# Side-chain requirements for a minibinder against a DsrE family protein

A protein surface that mixes nonpolar side chains with polar and charged groups poses a double problem: a binder must cover the former closely without depriving the latter of hydrogen-bond partners. This problem was examined for one such site on a DsrE family protein from Sulfolobaceae, using variants of a 76-residue helical minibinder.

Target sequence: MPGKVVVLVSSGKDQKPKVLTALTLAAVGKQNRLFDDLKVIFFGPSEELVAERDPDVMKLLDQINAVGERPLACQVVAQSFGLTDALKSVSSVQLTMVGPVIAELAGKGYEFLTF

Starting binder sequence: SRLAKLERVRERVLAELEDPEERKVFLFLAPMYGAAIRNGRSPRQQVADVVGRVKDGKLKPIWERMMAILLREVNS

Predicted structure:
């Protein structure tokens, strides 16, 4: 069934399998066009894994970028957790104010898959 | 509905917040609460977990205050 989804990745290092599952779904879902649209947003403790350049996460981000998706990461979380400089150096994601983006996508009927 | 109420609370609170740092934090917290509601997760627990991870000593009281406002307004 086609639809519009946001893969919202919030889980941290203590739940790393959830993060890997989310990113795998995003890569496979985008590659195989399982949805009318698919967005990836890092929104919480998961940004620590990106900032640390966790090898499994970075491999999946490369796959996601290869299929034309550049995930967003929350700038508020980055500042608050002390991750801003590290996340700016990770070209596979874009730091932005994701709160307004989430609100806009919710208003457009996107389904949120939270991990 | 809880989501409709959250949207009205979000709009009202943001219209009255003048402190840029409070606005930034609230712009994060309200959508996170909404995402938790949409996915049947505990919004209170998810927001509290994120607030508990804040390392910046100047920002942590702001996060705590914004969380208290959000929870009071949504539940009132």
């Amino acid at each position: 069934m086609p639809g519009k989804v946001v893969v919202l990745v919030s889980s941290g290092k203590d739940q790393k399998p959830k993060v890997l599952t989310a990113l795998t779904l995003a890569a496979v879902g985008k590659q195989n066009r399982l949805f009318d649209d698919l967005k990836v947003i890092f929104f919480g403790p998961s940004e620590e894994l990106v900032a640390e350049r966790d090898p499994d996460v970075m491999k999946l981000l490369d796959q996601i970028n290869a299929v034309g998706e550049r995930p967003l990461a929350c700038q508020v979380v980055a500042q608050s957790f002390g991750l801003t400089d590290a996340l700016k150096s990770v070209s596979s994601v874009q730091l932005t104010m994701v709160g307004p983006v989430i609100a806009e996508l919710a208003g457009k009927g996107y389904e949120f898959l939270t991990f | 509905s809880r989501l409709a109420k959250l949207e009205r609370v979000r709009e009202r609170v943001l219209a009255e917040l003048e402190d840029p740092e409070e606005r930034k934090v609230f712009l994060f917290l309200a959508p996170m609460y909404g995402a938790a509601i949409r996915n049947g997760r505990s919004p209170r627990q998810q927001v509290a977990d994120v607030v508990g991870r804040v390392k910046d000593g100047k920002l942590k009281p702001i996060w705590e205050r914004m969380m208290a406002i959000l929870l009071r307004e949504v539940n009132s």

All structures and binding outcomes described here were computed, and none was measured.

In the starting model, binder helix 2 placed Phe28, Pro31 and Met32 against target Val76, Ile102 and Phe43, respectively. Binder Arg53 in helix 3, the following loop, and Leu59 and Trp63 in helix 4 gathered around target Gln79, Ser80 and Phe81. Each candidate was made from the running best, initially this design, and compared with it.

1. The substitution K24E reversed the charge of binder Lys24, a helix 2 residue with no lasting target contact. It would seem from the prediction that K24E left affinity much higher, and the candidate became the running best. Glu24 packed against target Cys74, Val76, Met97 and Val98 and hydrogen-bonded to the backbone of Val98 and Gly99. The binder also shifted, bringing its Leu27 onto target Phe43 in place of its Met32. The carboxylate probably anchored helix 2 by accepting hydrogen bonds from backbone amides at the start of a target helix.

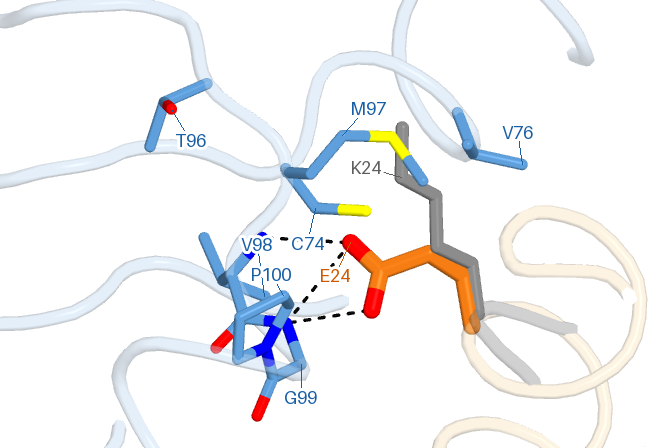
K24E near target Cys74, Val76 and Thr96 to Pro100, with the old binder laid onto the new pose, the old side chain gray, the new one orange and target residues blue. The close-ups each come from a single predicted structure, whose polar contacts are dashed; some don't hold up in repeat predictions, and the text doesn't count them.

2. E24D shortened binder Glu24, which lay against target Cys74, Val76, Met97 and Val98, by one methylene. The modelled complex was much looser than with the running best, so Glu24 stayed. Asp24 kept the backbone hydrogen bonds but lost the packing on target Met97 and Val98, suggesting that reach mattered as well as charge.

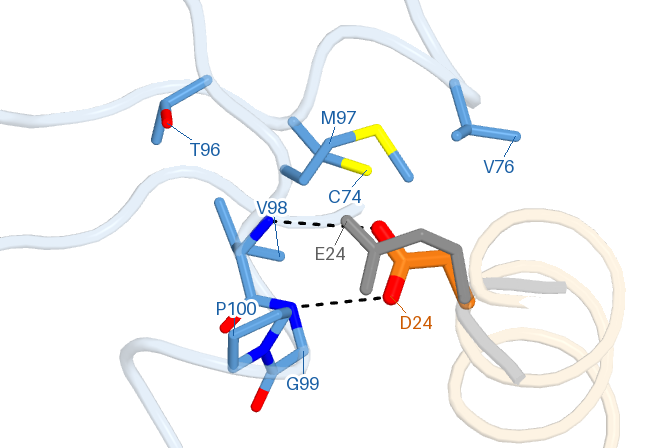
E24D beside target Cys74, Val76 and Thr96 to Pro100.

3. F28L replaced binder Phe28 in helix 2, whose ring now covered target Phe43, Gly44, Pro45 and Val77. The variant's predicted affinity was higher than that of the running best, and it was carried forward. Leu28 touched only target Phe43 and Gly44. Reduced contact did not itself explain the gain, although the smaller side chain may have fitted more easily against the target backbone.

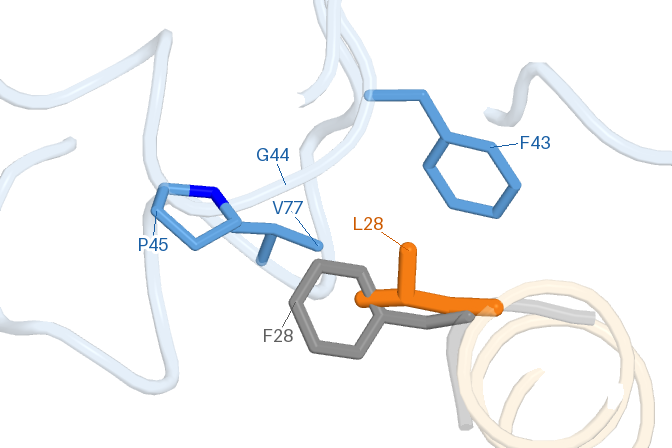
F28L with target Phe43, Gly44, Pro45 and Val77.

4. E21I and M32Q were introduced together in binder helix 2, where Glu21 only grazed target Val76 and Met97, and Met32 no longer had a regular partner. Predicted affinity was classed as improved, and both were retained. Ile21 packed on target Val76, a plausible nonpolar match, while Gln32 brushed target Ser10 and Pro45. Elsewhere, binder Asn39 gained a hydrogen bond to target Lys18, binder Arg41 a salt bridge with target Asp14, and binder Arg53 contact with target Pro45. Neither substitution could be credited alone.

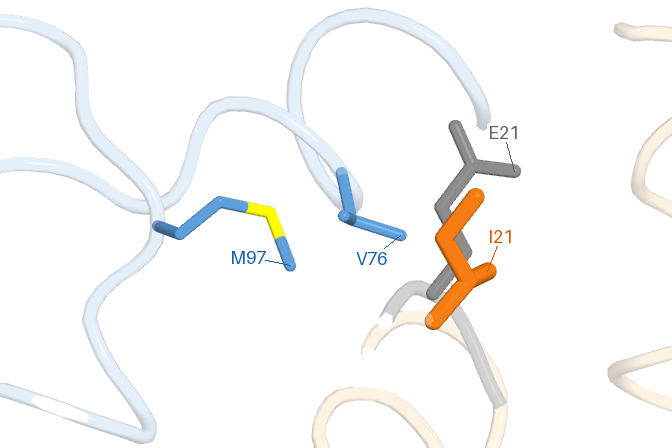
E21I with target Val76 and Met97.

5. L28F restored the ring at binder Leu28, which rested on target Phe43 and Gly44. With phenylalanine swapped in, the design ended up a weaker predicted binder and was set aside. Phe28 again reached target Pro45 and Val77, but the contacts just gained by binder Asn39, Arg41 and Arg53 disappeared, perhaps because the ring altered how the binder sat.

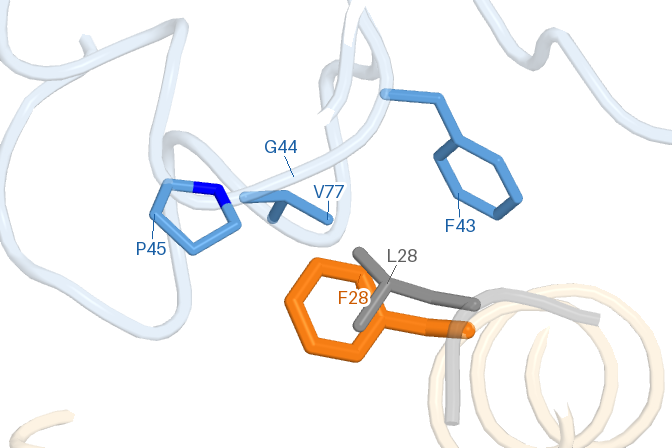
L28F with target Phe43, Gly44, Pro45 and Val77.

6. W63Q replaced binder Trp63 in helix 4, which packed on target Val77, Ser80 and Phe81 and hydrogen-bonded to Ser80. All told, the variant was predicted to bind far more weakly, and Trp63 was kept. The complex could not be modelled reliably, so no contacts were assigned to Gln63. Glutamine can donate a hydrogen bond, but presumably could not replace the broad surface of the indole.

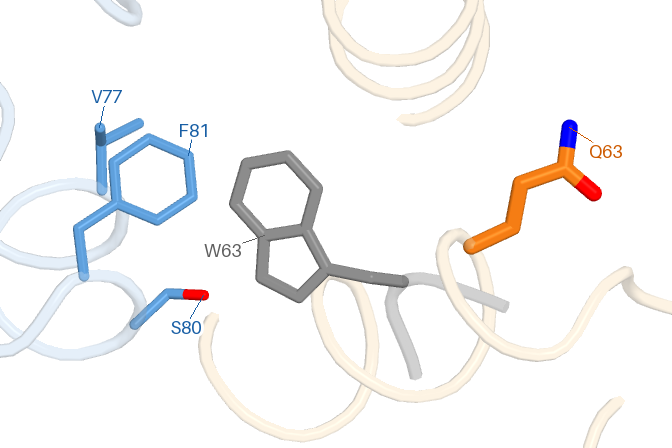
W63Q with target Val77, Ser80 and Phe81.

7. N39D placed a charge at binder Asn39 in helix 2, which hydrogen-bonded to target Gln15 and Lys18. The substitution appeared to leave computed affinity about where it was, and the running best stood. Asp39 formed a salt bridge with target Lys18, but binder Arg41 lost its bridge to target Asp14 and lay near the like-charged Lys18. These changes may have cancelled out.

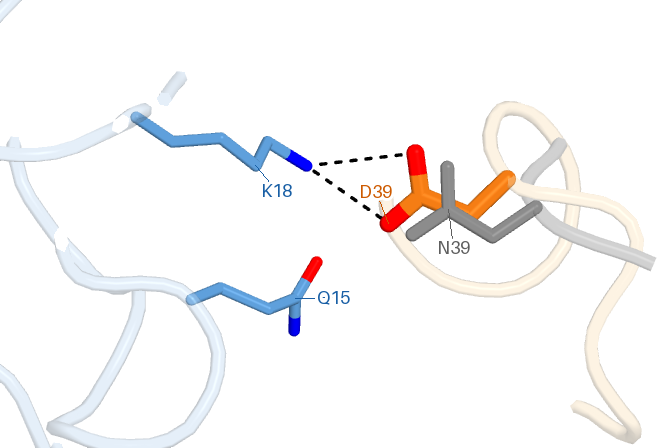
N39D with target Gln15 and Lys18.

8. P31I replaced binder Pro31, which sat within helix 2 and lacked a persistent target contact in the running best. The resulting complex was predicted to be tighter, and this candidate became the running best. Ile31 packed on Leu8 and Phe43 in the target's strands, while binder Gln32 hydrogen-bonded to target Ser10 and settled against Pro45. Added nonpolar burial and a more regular helix without proline could both have contributed.

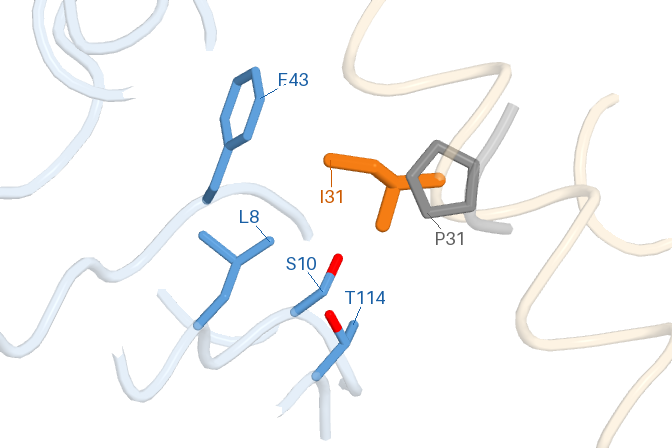
P31I with target Leu8, Ser10, Phe43 and Thr114.

9. V25W enlarged binder Val25, a helix 2 residue in marginal contact with target Val76. The variant's computed affinity was far lower than that of the running best, and it was discarded. Trp25 packed on Val76, but binder Asp56 lost a hydrogen bond to target Gln79 and its packing on Ser80, and binder Trp63 left target Val77. The bulky ring probably disturbed this neighbouring patch.

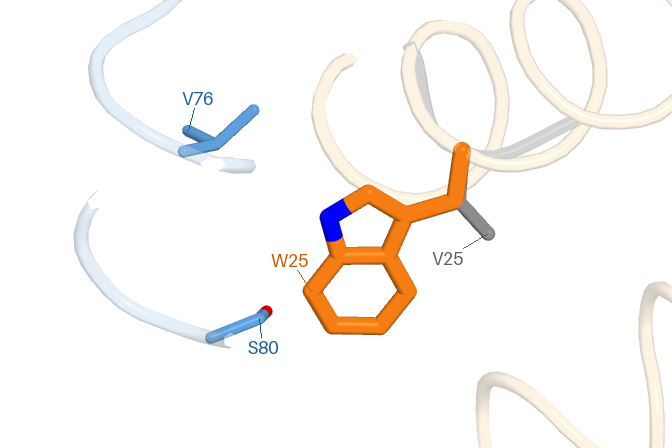
V25W with target Val76 and Ser80.

10. E24M removed the carboxylate through which binder Glu24 engaged the backbone of target Val98 and Gly99. The complex was expected to be much looser than with the running best, so glutamate remained. Met24 packed on target Phe43, Val76 and Met97 to Gly99 without those hydrogen bonds. Together with E24D, this implied that the position needed both an acceptor and sufficient length.

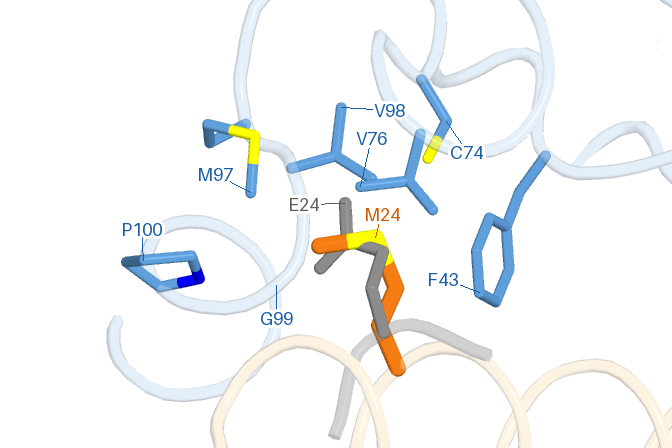
E24M with target Phe43, Cys74, Val76 and Met97 to Pro100.

11. L28F was tried with binder Ile31 now present, again replacing a leucine that contacted target Phe43 and Gly44. The swap yielded a weaker binder in the prediction, and Leu28 was retained. Phe28 added target Pro45 and Val77, but binder Gln32 lost its hydrogen bond to target Ser10 and binder Trp63 its contact with Val77. The ring seemed to gain contact at its neighbours' expense.

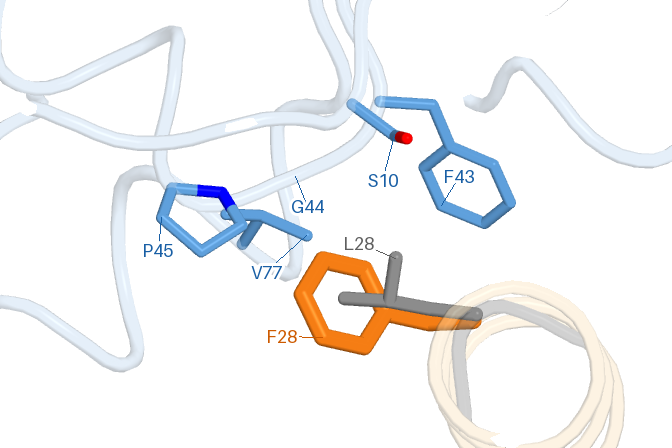
L28F with target Ser10, Phe43, Gly44, Pro45 and Val77.

12. K55R altered binder Lys55, a loop residue that lay on target Phe81 and shared a backbone hydrogen bond with Ser80. Overall, the variant was predicted to bind much as before and was not adopted. Arg55 kept both interactions, and binder Arg53 regained target Pro45. Either long, basic side chain apparently served.

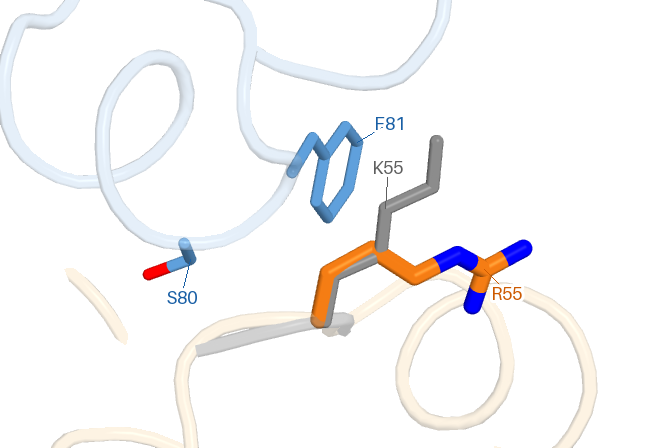
K55R with target Ser80 and Phe81.

13. R53I replaced binder Arg53 in helix 3, which formed a salt bridge with target Glu48 and packed on Phe81. This seemed to leave predicted affinity essentially unchanged, and Arg53 stayed. Ile53 lay against target Pro45 and Phe81, so nonpolar contact may have compensated for the lost ion pair.

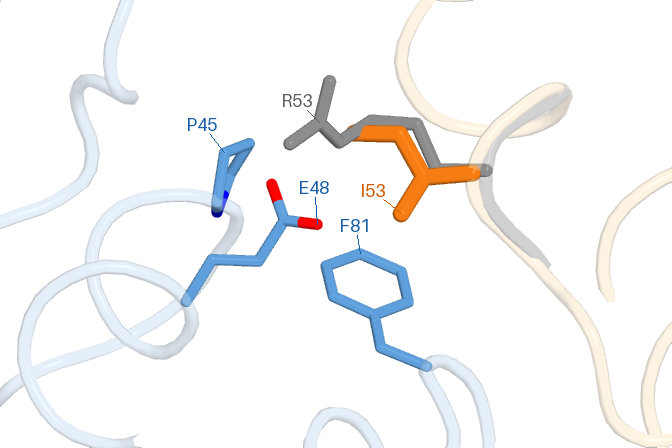
R53I with target Pro45, Glu48 and Phe81.

14. D56E lengthened binder Asp56, a loop residue that packed on and hydrogen-bonded to target Gln79 and Ser80. The modelled complex was about as tight as with the running best, which was kept. Glu56 lost the Gln79 contacts but preserved the packing and backbone hydrogen bond with Ser80, suggesting that its contacts with Gln79 were dispensable.

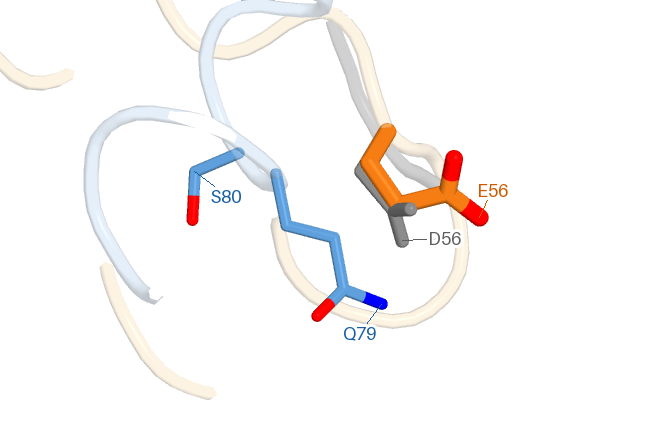
D56E with target Gln79 and Ser80.

15. N39D was repeated in the binder carrying Ile31, where Asn39 still hydrogen-bonded to target Gln15 and Lys18. The variant's predicted affinity was similar to that of the running best, and it was not carried forward. Asp39 again paired with Lys18, while binder Arg41 lost contact with target Gln15. Trading hydrogen bonds for a salt bridge apparently offered no net benefit.

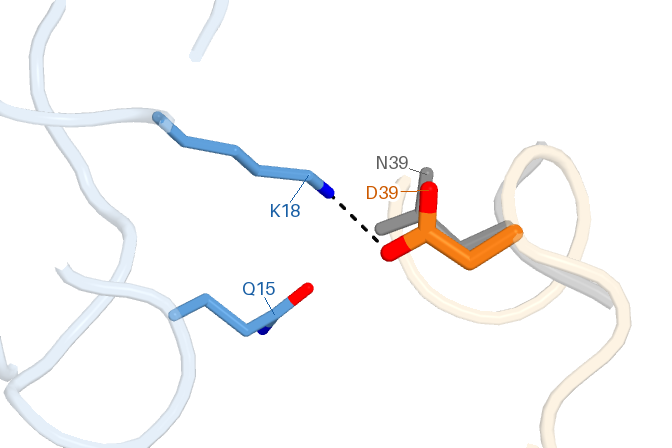
N39D beside target Gln15 and Lys18.

16. A15R introduced a long, basic side chain at binder Ala15 in helix 1, which had no consistent contact with the target. Computed affinity was classed as unaltered, and alanine was retained. Arg15 found no partner on the target either, probably because the position lay outside the interface.

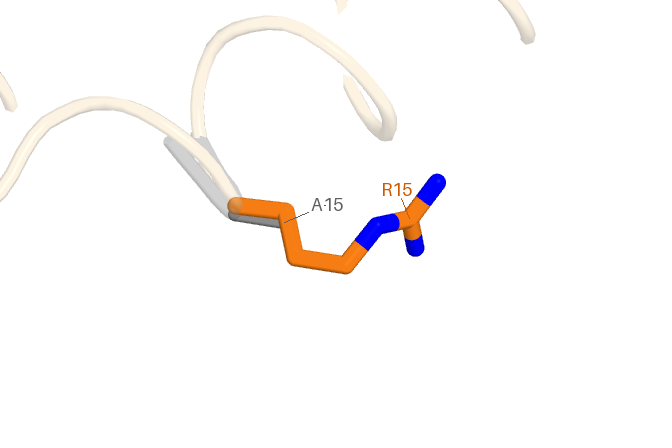
A15R, with no target residue close enough to be drawn.

17. D56N neutralised binder Asp56, the loop partner of target Gln79 and Ser80. With asparagine swapped in, the candidate was predicted to bind much like the running best and did not replace it. Asn56 kept the Ser80 interactions and lost those with Gln79, as Glu56 had, so the backbone hydrogen bond probably mattered more than the charge.

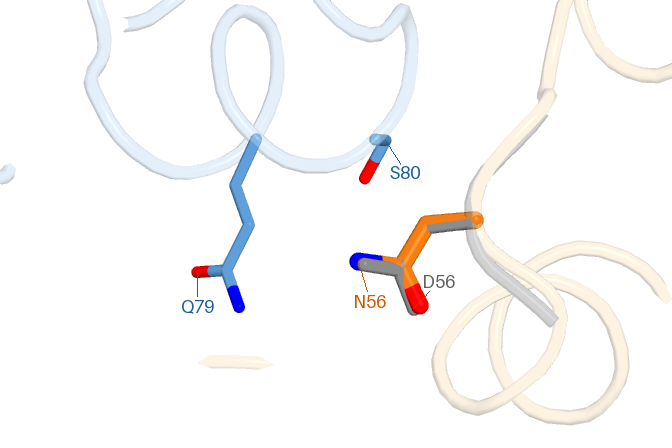
D56N with target Gln79 and Ser80.

The best design overall was candidate 8, which carried E21I, K24E, F28L, P31I and M32Q. It was predicted to bind far more strongly than the starting design, and its interface was modelled with confidence.

Final binder sequence: SRLAKLERVRERVLAELEDPIEREVFLLLAIQYGAAIRNGRSPRQQVADVVGRVKDGKLKPIWERMMAILLREVNS

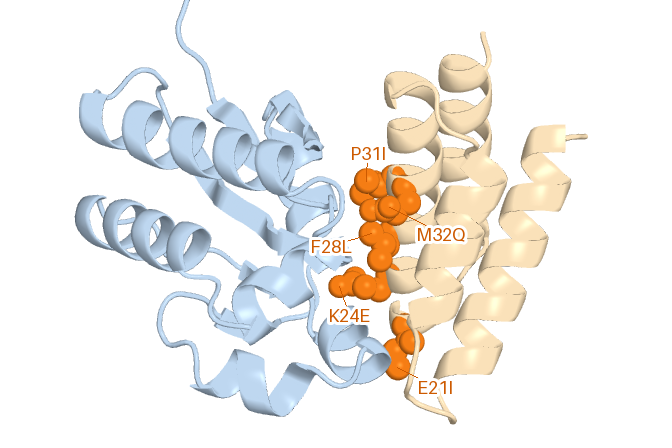
The whole final complex, with the target pale blue, the binder pale orange and side chains that differ from the start shown as orange spheres.

Taken together, the predictions favoured a binder anchored at positions 24 and 63. Position 24 called for glutamate, which met the backbone of target Val98 and Gly99 while packing on Met97 and Val98. Position 63 favoured tryptophan over glutamine against target Val77, Ser80 and Phe81. Around target Phe43, medium-sized aliphatic side chains were preferred, namely binder Leu28 and Ile31. Binder Ile21 and Gln32 were favoured as a pair, facing target Val76 and Ser10, respectively.

Binder positions 15, 39, 53, 55 and 56 tolerated the substitutions tried, with the loop keeping its backbone hydrogen bonds to target Ser80. The predictions argued against lysine, aspartate or methionine at binder position 24, proline at 31, loss of the indole at 63, and bulky aromatic rings at 25 or 28, where extra local contact accompanied weaker predicted binding.